The target was an anti-sigma factor antagonist from Nonomuraea.

Target sequence: MSPLILSCRELPGGVLITVAGELDSSNSDKLQTYAERYCRLGADMVLDLHGLTFLDSRGLHVLLRLQAAVRAQGGVLRLADVQELPARVLEITGVRQALVIEPDVRQAIAAMRERRPDDARLPGGR

Starting nanobody, numbered sequentially: EVQLVESGGGLVQAGGSLRLFCAASGFTVSSFLMAWLRQAPGKRREWVAYIVGLGYTEYADSVRDRFTISRDNAKNTVSLQMNSLKPEDTAIYFCAALRSGYGASYDGAAAYEHWGQGTQVTVSS

Predicted complex (target, then binder):
Amino acid sequence: MSPLILSCRELPGGVLITVAGELDSSNSDKLQTYAERYCRLGADMVLDLHGLTFLDSRGLHVLLRLQAAVRAQGGVLRLADVQELPARVLEITGVRQALVIEPDVRQAIAAMRERRPDDARLPGGR
Amino acid sequence: EVQLVESGGGLVQAGGSLRLFCAASGFTVSSFLMAWLRQAPGKRREWVAYIVGLGYTEYADSVRDRFTISRDNAKNTVSLQMNSLKPEDTAIYFCAALRSGYGASYDGAAAYEHWGQGTQVTVSS
């Protein structure tokens, strides 16, 4: 079974999940279950994929389902720092067309901030 | 010239099934994200399902497990099997094509560059 290391950090307006190791059929359900715990109304999600070194077709399906779950709650899923081999898999399979990919975590967080509406409070802080 | 033509709409009772078809000409359906969207009276157009790449699919939560999108590359068509239909599924259904590079935009109508004229589905109670 391939190792998969997951961690989470809360952000203003969403969550950052770090995904390291290999994502394949032996462990893809772990990512889906872990990330779905952080799908909240109106919350964005950034996946930091800097440490992700392998991605197969089951992992691709999980990424697409996770995107749909985040969008159903009104958020946007962004993938950041996609490494060469996973990036090639995304391109060859055509799945890249359905995903939002940013060059790095900083740019993904910046895009999240630009999209996020301000809080629901009334003008003037009431 | 690019053209998408939907067919298969009609009147069906709640709990029934219907299959929609989308015939494409002027491009190859396997090279695009192909989607179904629907517009109920007085509402915005909403995304229903897509099929992309080597056959990966996704669905809006409201139709998951009831609807199935599929693609026939030999006939250059996309279809939507709709089971367990409900009155809230009543809408005009549109086939649409999204060119590459539009991941997060697939649920917004503005991202789609090719559209069919739509086919009416009416589900009676």

All structures and binding changes below were computed, and none was checked by measurement.

## Round 1: Tyr50 and Leu54

Giving the nanobody tryptophan in place of Tyr50 and asparagine in place of Leu54 was predicted to impair binding severely relative to the starting design, which remained the reference. Tyr50 had rested against target Ala98, while Leu54 lay against target Thr93, their backbones hydrogen-bonded. The variant had no reliable pose, perhaps because added bulk or polarity disturbed that fit.

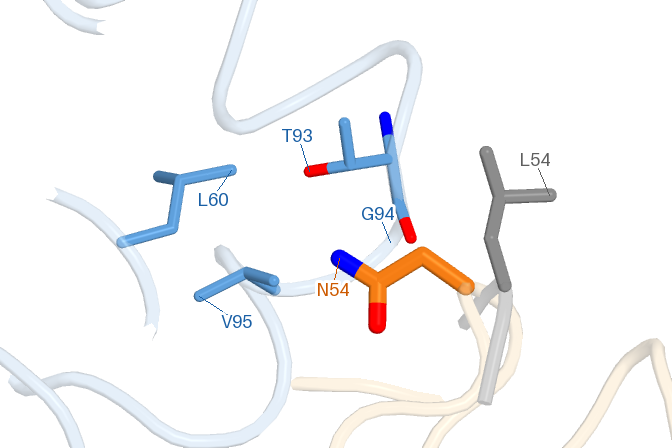
Asparagine (orange) in place of Leu54 (gray), overlaid on the reference pose near target Thr93, Gly94 and Val95 (blue). Dashes in these pictures mark polar contacts in a single prediction; only those that persist from model to model count as bonds in the text.

## Round 2: Leu33 and Asp107

With arginine in place of Leu33 and glycine in place of Asp107, the modelled interaction got much weaker. Leu33 had met target Ala98, and Asp107 had formed a salt bridge with target Arg71. No clear pose emerged, but charging a nonpolar contact and deleting an ion pair were both plausible costs.

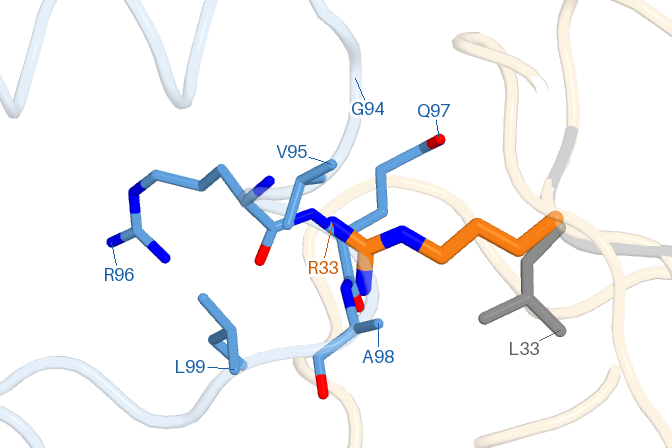
Arginine in place of Leu33, overlaid on the reference pose near target Gln97 and Ala98.

## Round 3: Phe32 and Arg99

Proline in place of Phe32, with threonine in place of Arg99, was predicted to be strongly deleterious. Phe32 had only grazed target Gln97, and Arg99 had no consistent partner, so contacts explained little. The variant's placement was uncertain, and proline may have distorted the CDR1 loop.

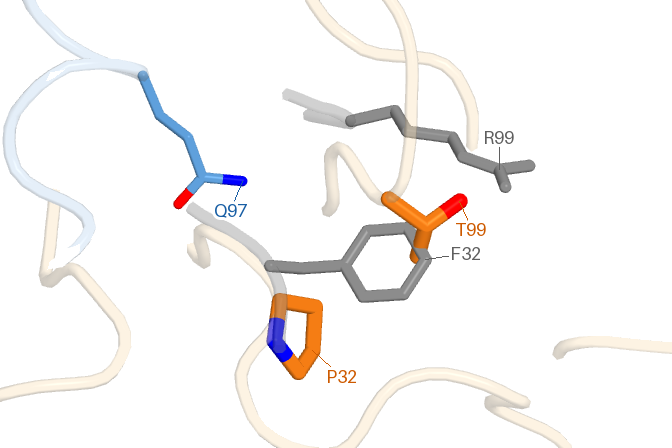
Proline and threonine in place of Phe32 and Arg99, overlaid on the reference pose near target Gln97.

## Round 4: Leu54 and Ala104

Histidine in place of Leu54 and tyrosine in place of Ala104 greatly weakened the modelled interaction. Leu54 had sat against target Thr93, and Ala104 had brushed target Leu99 and Val100. Without a dependable pose, either polarity at 54 or crowding at 104 remained possible.

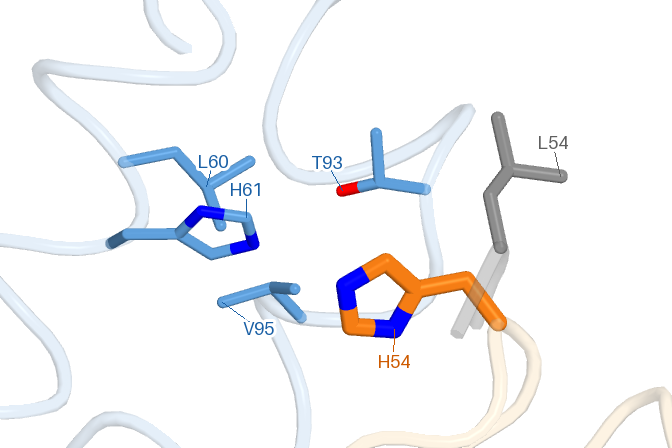
Histidine in place of Leu54, near target Leu60, Thr93 and Val95.

## Round 5: Ser31 and Tyr56

Arginine in place of Ser31, alongside histidine in place of Tyr56, was predicted to impair binding. Ser31 had skimmed target Gln97, whereas Tyr56 had leaned on target Leu64 and Val95. A smaller, more polar ring may have suited that hydrophobic patch less, though the new contacts were unresolved.

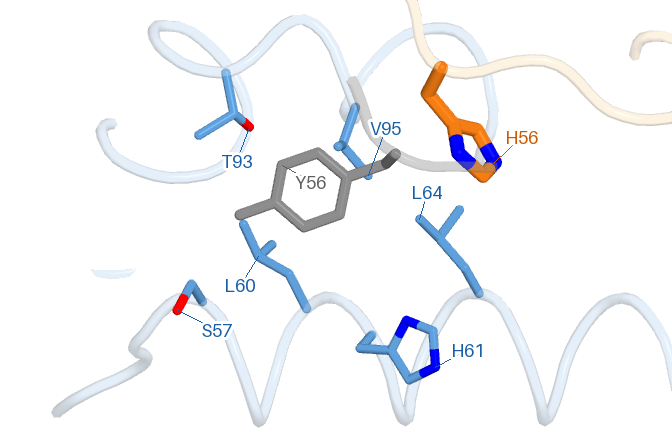
Histidine in place of Tyr56, near target Leu60, Leu64 and Val95.

## Round 6: Tyr50 and Gly103

The modelled interaction weakened sharply with leucine in place of Tyr50 and arginine in place of Gly103. These swaps removed the ring beside target Ala98 and put a long, charged side chain where glycine had just reached target Val100. Either might explain why no convincing pose remained.

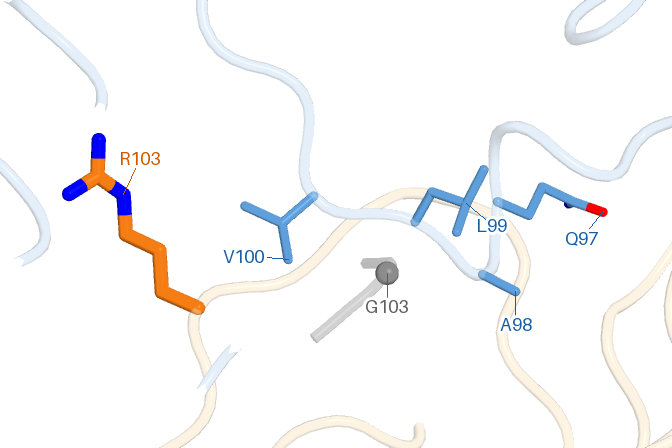
Arginine in place of Gly103, overlaid on the reference pose near target Leu99 and Val100.

## Round 7: Ser100 and Ser105

Next came glutamine in place of Ser100 and valine in place of Ser105, a pair predicted to be highly deleterious. Ser100 had only slight contact with target Gln97, and Ser105 had no lasting target contact. Neither accounted for the result, and the variant could not be placed reliably.

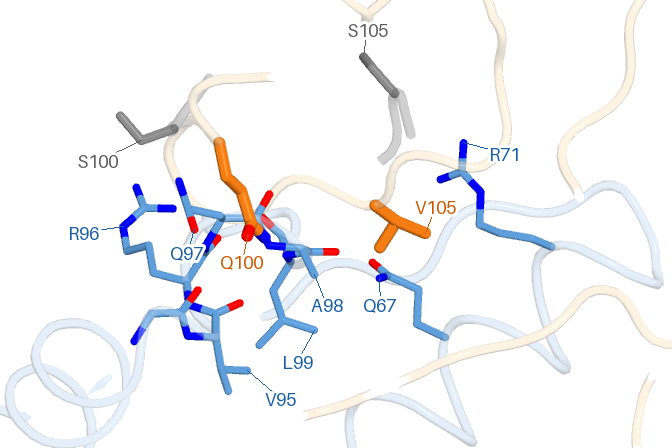
Glutamine and valine in place of Ser100 and Ser105, overlaid on the reference pose with target Arg71 and Gln97.

## Round 8: Tyr59 and Tyr106

Glutamate in place of both Tyr59 and Tyr106 was predicted to impair binding greatly. Tyr59 had no regular target partner, but Tyr106 had lain against target Gln67 and Arg71. Although glutamate can pair with arginine, no settled pose appeared, hinting that the broad aromatic face mattered.

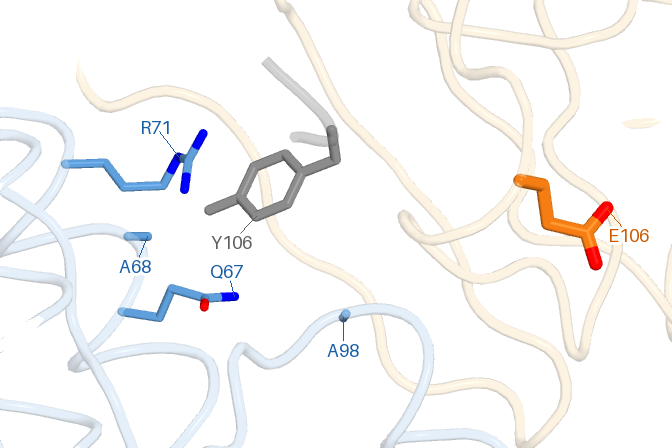
Glutamate in place of Tyr106, overlaid on the reference pose near target Gln67 and Arg71.

## Round 9: Gly53 and Asp107

Glutamine in place of Gly53 and tyrosine in place of Asp107 left the modelled interaction far weaker. Gly53 had lightly touched target Thr93 and Gly94, possibly with little room for a side chain. Tyrosine also lacked the charge for Asp107's salt bridge to target Arg71. The pose was uncertain, and the starting design remained the reference.

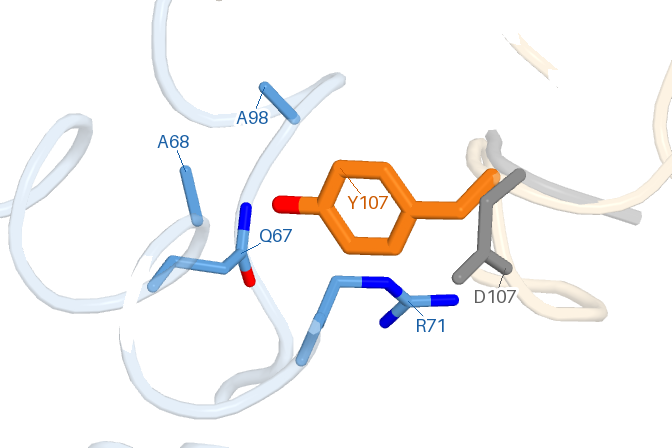
Tyrosine in place of Asp107, overlaid on the reference pose near target Gln67 and Arg71.

## Round 10: Tyr56 and Gly108

Phenylalanine in place of Tyr56 and arginine in place of Gly108 were predicted to improve binding greatly, and this variant became the reference. Phe56 kept tyrosine's contacts with target Leu64 and Val95 and also reached target Ser57 and Leu60. Shedding the hydroxyl may have let the ring settle further into this largely hydrophobic patch.

The pose shifted, separating nanobody Tyr50 from target Ala98. Where Gly108 had lacked a stable contact, Arg108 approached target Arg71, a potentially repulsive pairing. Phe56 offered the simpler explanation, but neither swap was tested alone.

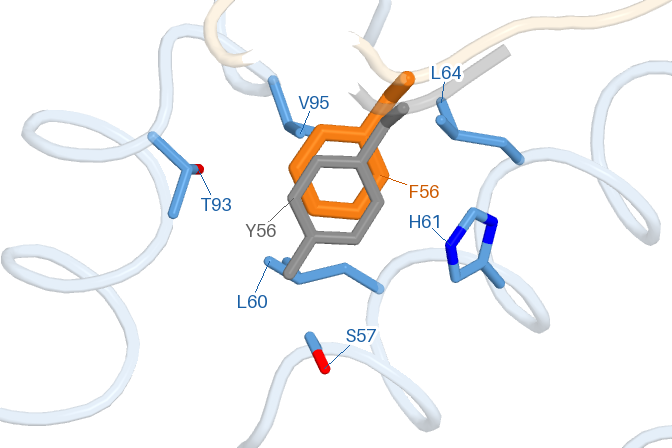
Phenylalanine in place of Tyr56, near target Ser57, Leu60, Leu64 and Val95.

## Round 11: Ser100 and Asp107

Against the new reference, glutamate in place of Ser100 and tyrosine in place of Asp107 were predicted to be deleterious. Tyr107 still touched target Arg71 but gave up the salt bridge. Position 100, previously unengaged, now put negative charge near target Glu91. Both changes looked electrostatically unfavorable, and as the pose moved, nanobody Ala104 lost its backbone hydrogen bond to Arg71.

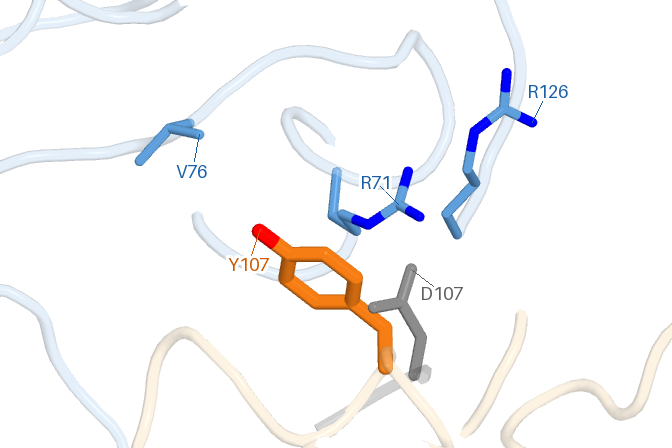
Tyrosine in place of Asp107, with target Arg71, Val76 and Arg126.

## Round 12: Phe56 and Ser100

With asparagine in place of Phe56 and glutamate in place of Ser100, the modelled interaction got much weaker. Ser100 had no persistent partner, while Phe56 had covered the patch around target Leu60, Leu64 and Val95. Small, polar asparagine probably could not substitute, although there was no trustworthy pose and glutamate may have contributed.

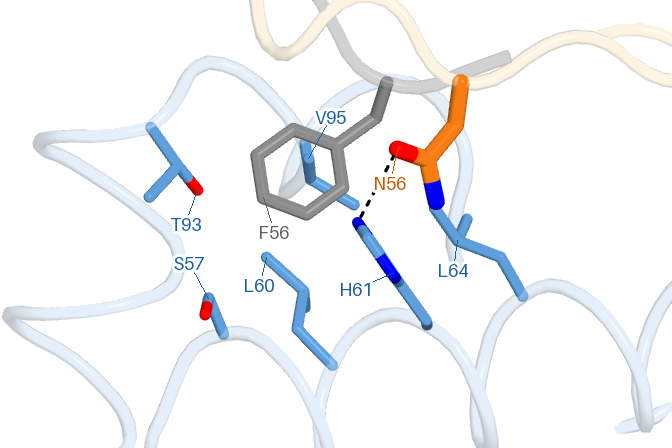
Asparagine in place of Phe56, near target Leu60, Leu64 and Val95.

## Round 13: Tyr102 and Ser105

Glutamate in place of Tyr102 and aspartate in place of Ser105 made the modelled interaction stronger, and both joined the reference. Position 102 had no sustained contact before or after, and 105 went from grazing target Leu122 to grazing target Arg71, which explained little. Elsewhere, nanobody Tyr50 and Ala104 settled against target Ala98. The benefit may have been indirect, or the added negative charge may have suited this arginine-rich surface.

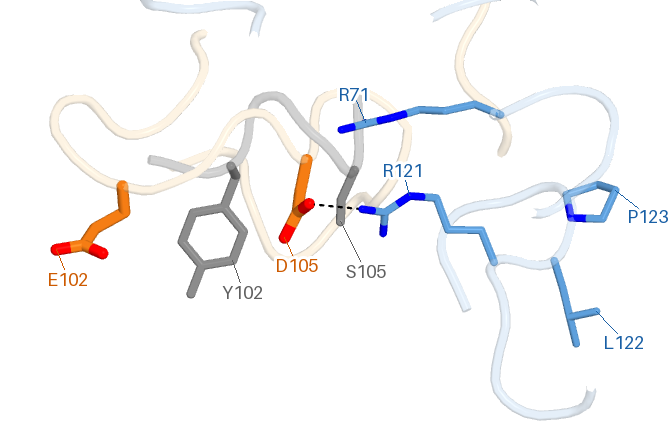
Glutamate and aspartate in place of Tyr102 and Ser105, with target Arg71, Arg121 and Leu122.

## Round 14: Glu58 and Arg108

Tryptophan in place of Glu58, paired with glutamate in place of Arg108, was predicted to impair binding severely. Glu58 had rested on target Leu64 and Arg65 and hydrogen-bonded to the latter's backbone. Arg108 had lain against target Arg121 despite their shared charge. Reversing that charge looked favorable in principle, casting suspicion on bulky tryptophan, but no clear pose emerged to separate the effects.

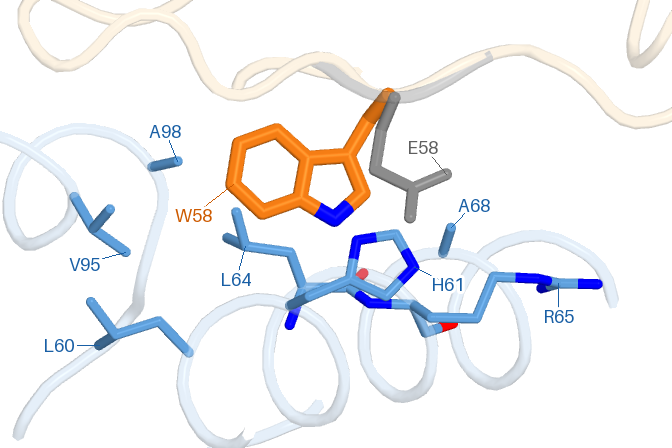
Tryptophan in place of Glu58, overlaid on the reference pose near target Leu64 and Arg65.

## Round 15: Val52 and Gly53

Lysine in place of Val52 and aspartate in place of Gly53 were predicted to be strongly deleterious. Val52 had nestled against target Gln97, with Gly53 skimming target Thr93 and Gly94. The variant's position was unresolved, perhaps because larger, charged residues fitted poorly against these uncharged neighbors.

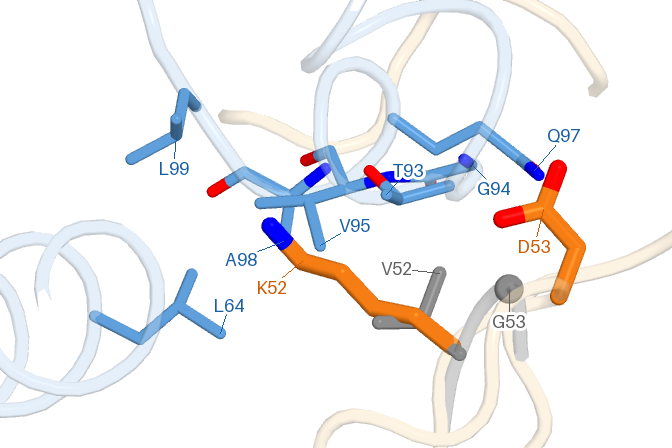
Lysine and aspartate in place of Val52 and Gly53, overlaid on the reference pose near target Thr93, Gly94 and Gln97.

## Round 16: Gly53 and Arg108

Threonine in place of Gly53 and valine in place of Arg108 weakened the modelled interaction greatly. Thr53 kept faint contact with target Thr93 and Gly94 and also brushed target Gln97, while Val108 lost arginine's contact with target Arg121. Nanobody Val52 moved from Gln97 to Gly94, and nanobody Leu33 met Gln97. Either this rearrangement or the lost Arg121 contact could have been responsible.

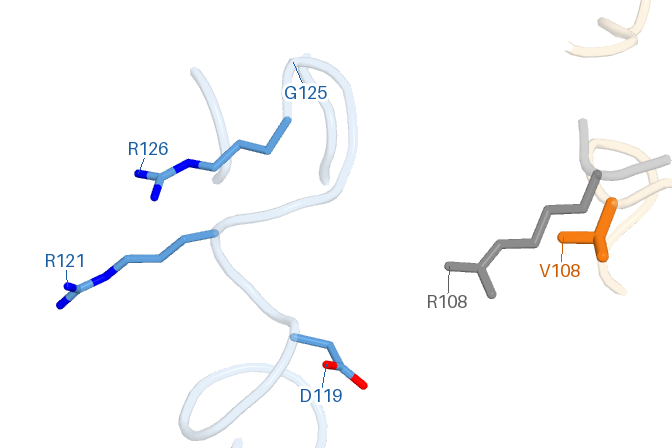
Valine in place of Arg108, with target Asp119, Arg121 and Arg126.

## What this target wanted

The best design came from round 13: EVQLVESGGGLVQAGGSLRLFCAASGFTVSSFLMAWLRQAPGKRREWVAYIVGLGFTEYADSVRDRFTISRDNAKNTVSLQMNSLKPEDTAIYFCAALRSGEGADYDRAAAYEHWGQGTQVTVSS

It carried phenylalanine in place of Tyr56, glutamate in place of Tyr102, aspartate in place of Ser105 and arginine in place of Gly108. Its interface was confidently modelled, and its predicted binding was far stronger than the starting nanobody's.

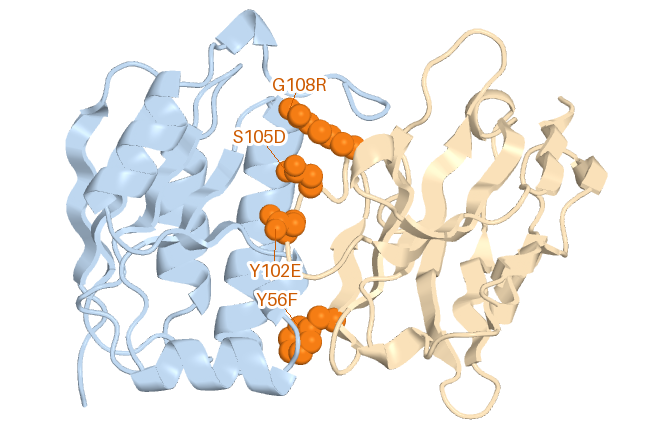
The final complex, with the target pale blue, the nanobody pale orange and the changed side chains as orange spheres.

Because swaps came in pairs, individual preferences remained inferences. In the nanobody's CDR2, the predictions favored a nonpolar aromatic ring at 56 against target Leu60, Leu64 and Val95, leucine at 54 beside target Thr93, and glutamate at 58 by target Arg65. Nanobody Leu33, Tyr50 and Val52 supplied uncharged surfaces for target Gln97 and Ala98.

In CDR3, they favored an aromatic ring at 106 against target Gln67 and Arg71, and aspartate at 107 bridging target Arg71 and Arg121. Acidic residues at 102 and 105 also fared well, as did arginine at 108 despite the nearby positive charge.

The predictions argued against adding a side chain at nanobody position 53, putting polar residues such as asparagine or histidine at 54 or 56, introducing charge at 33 or 52, and removing the negative charge at 107.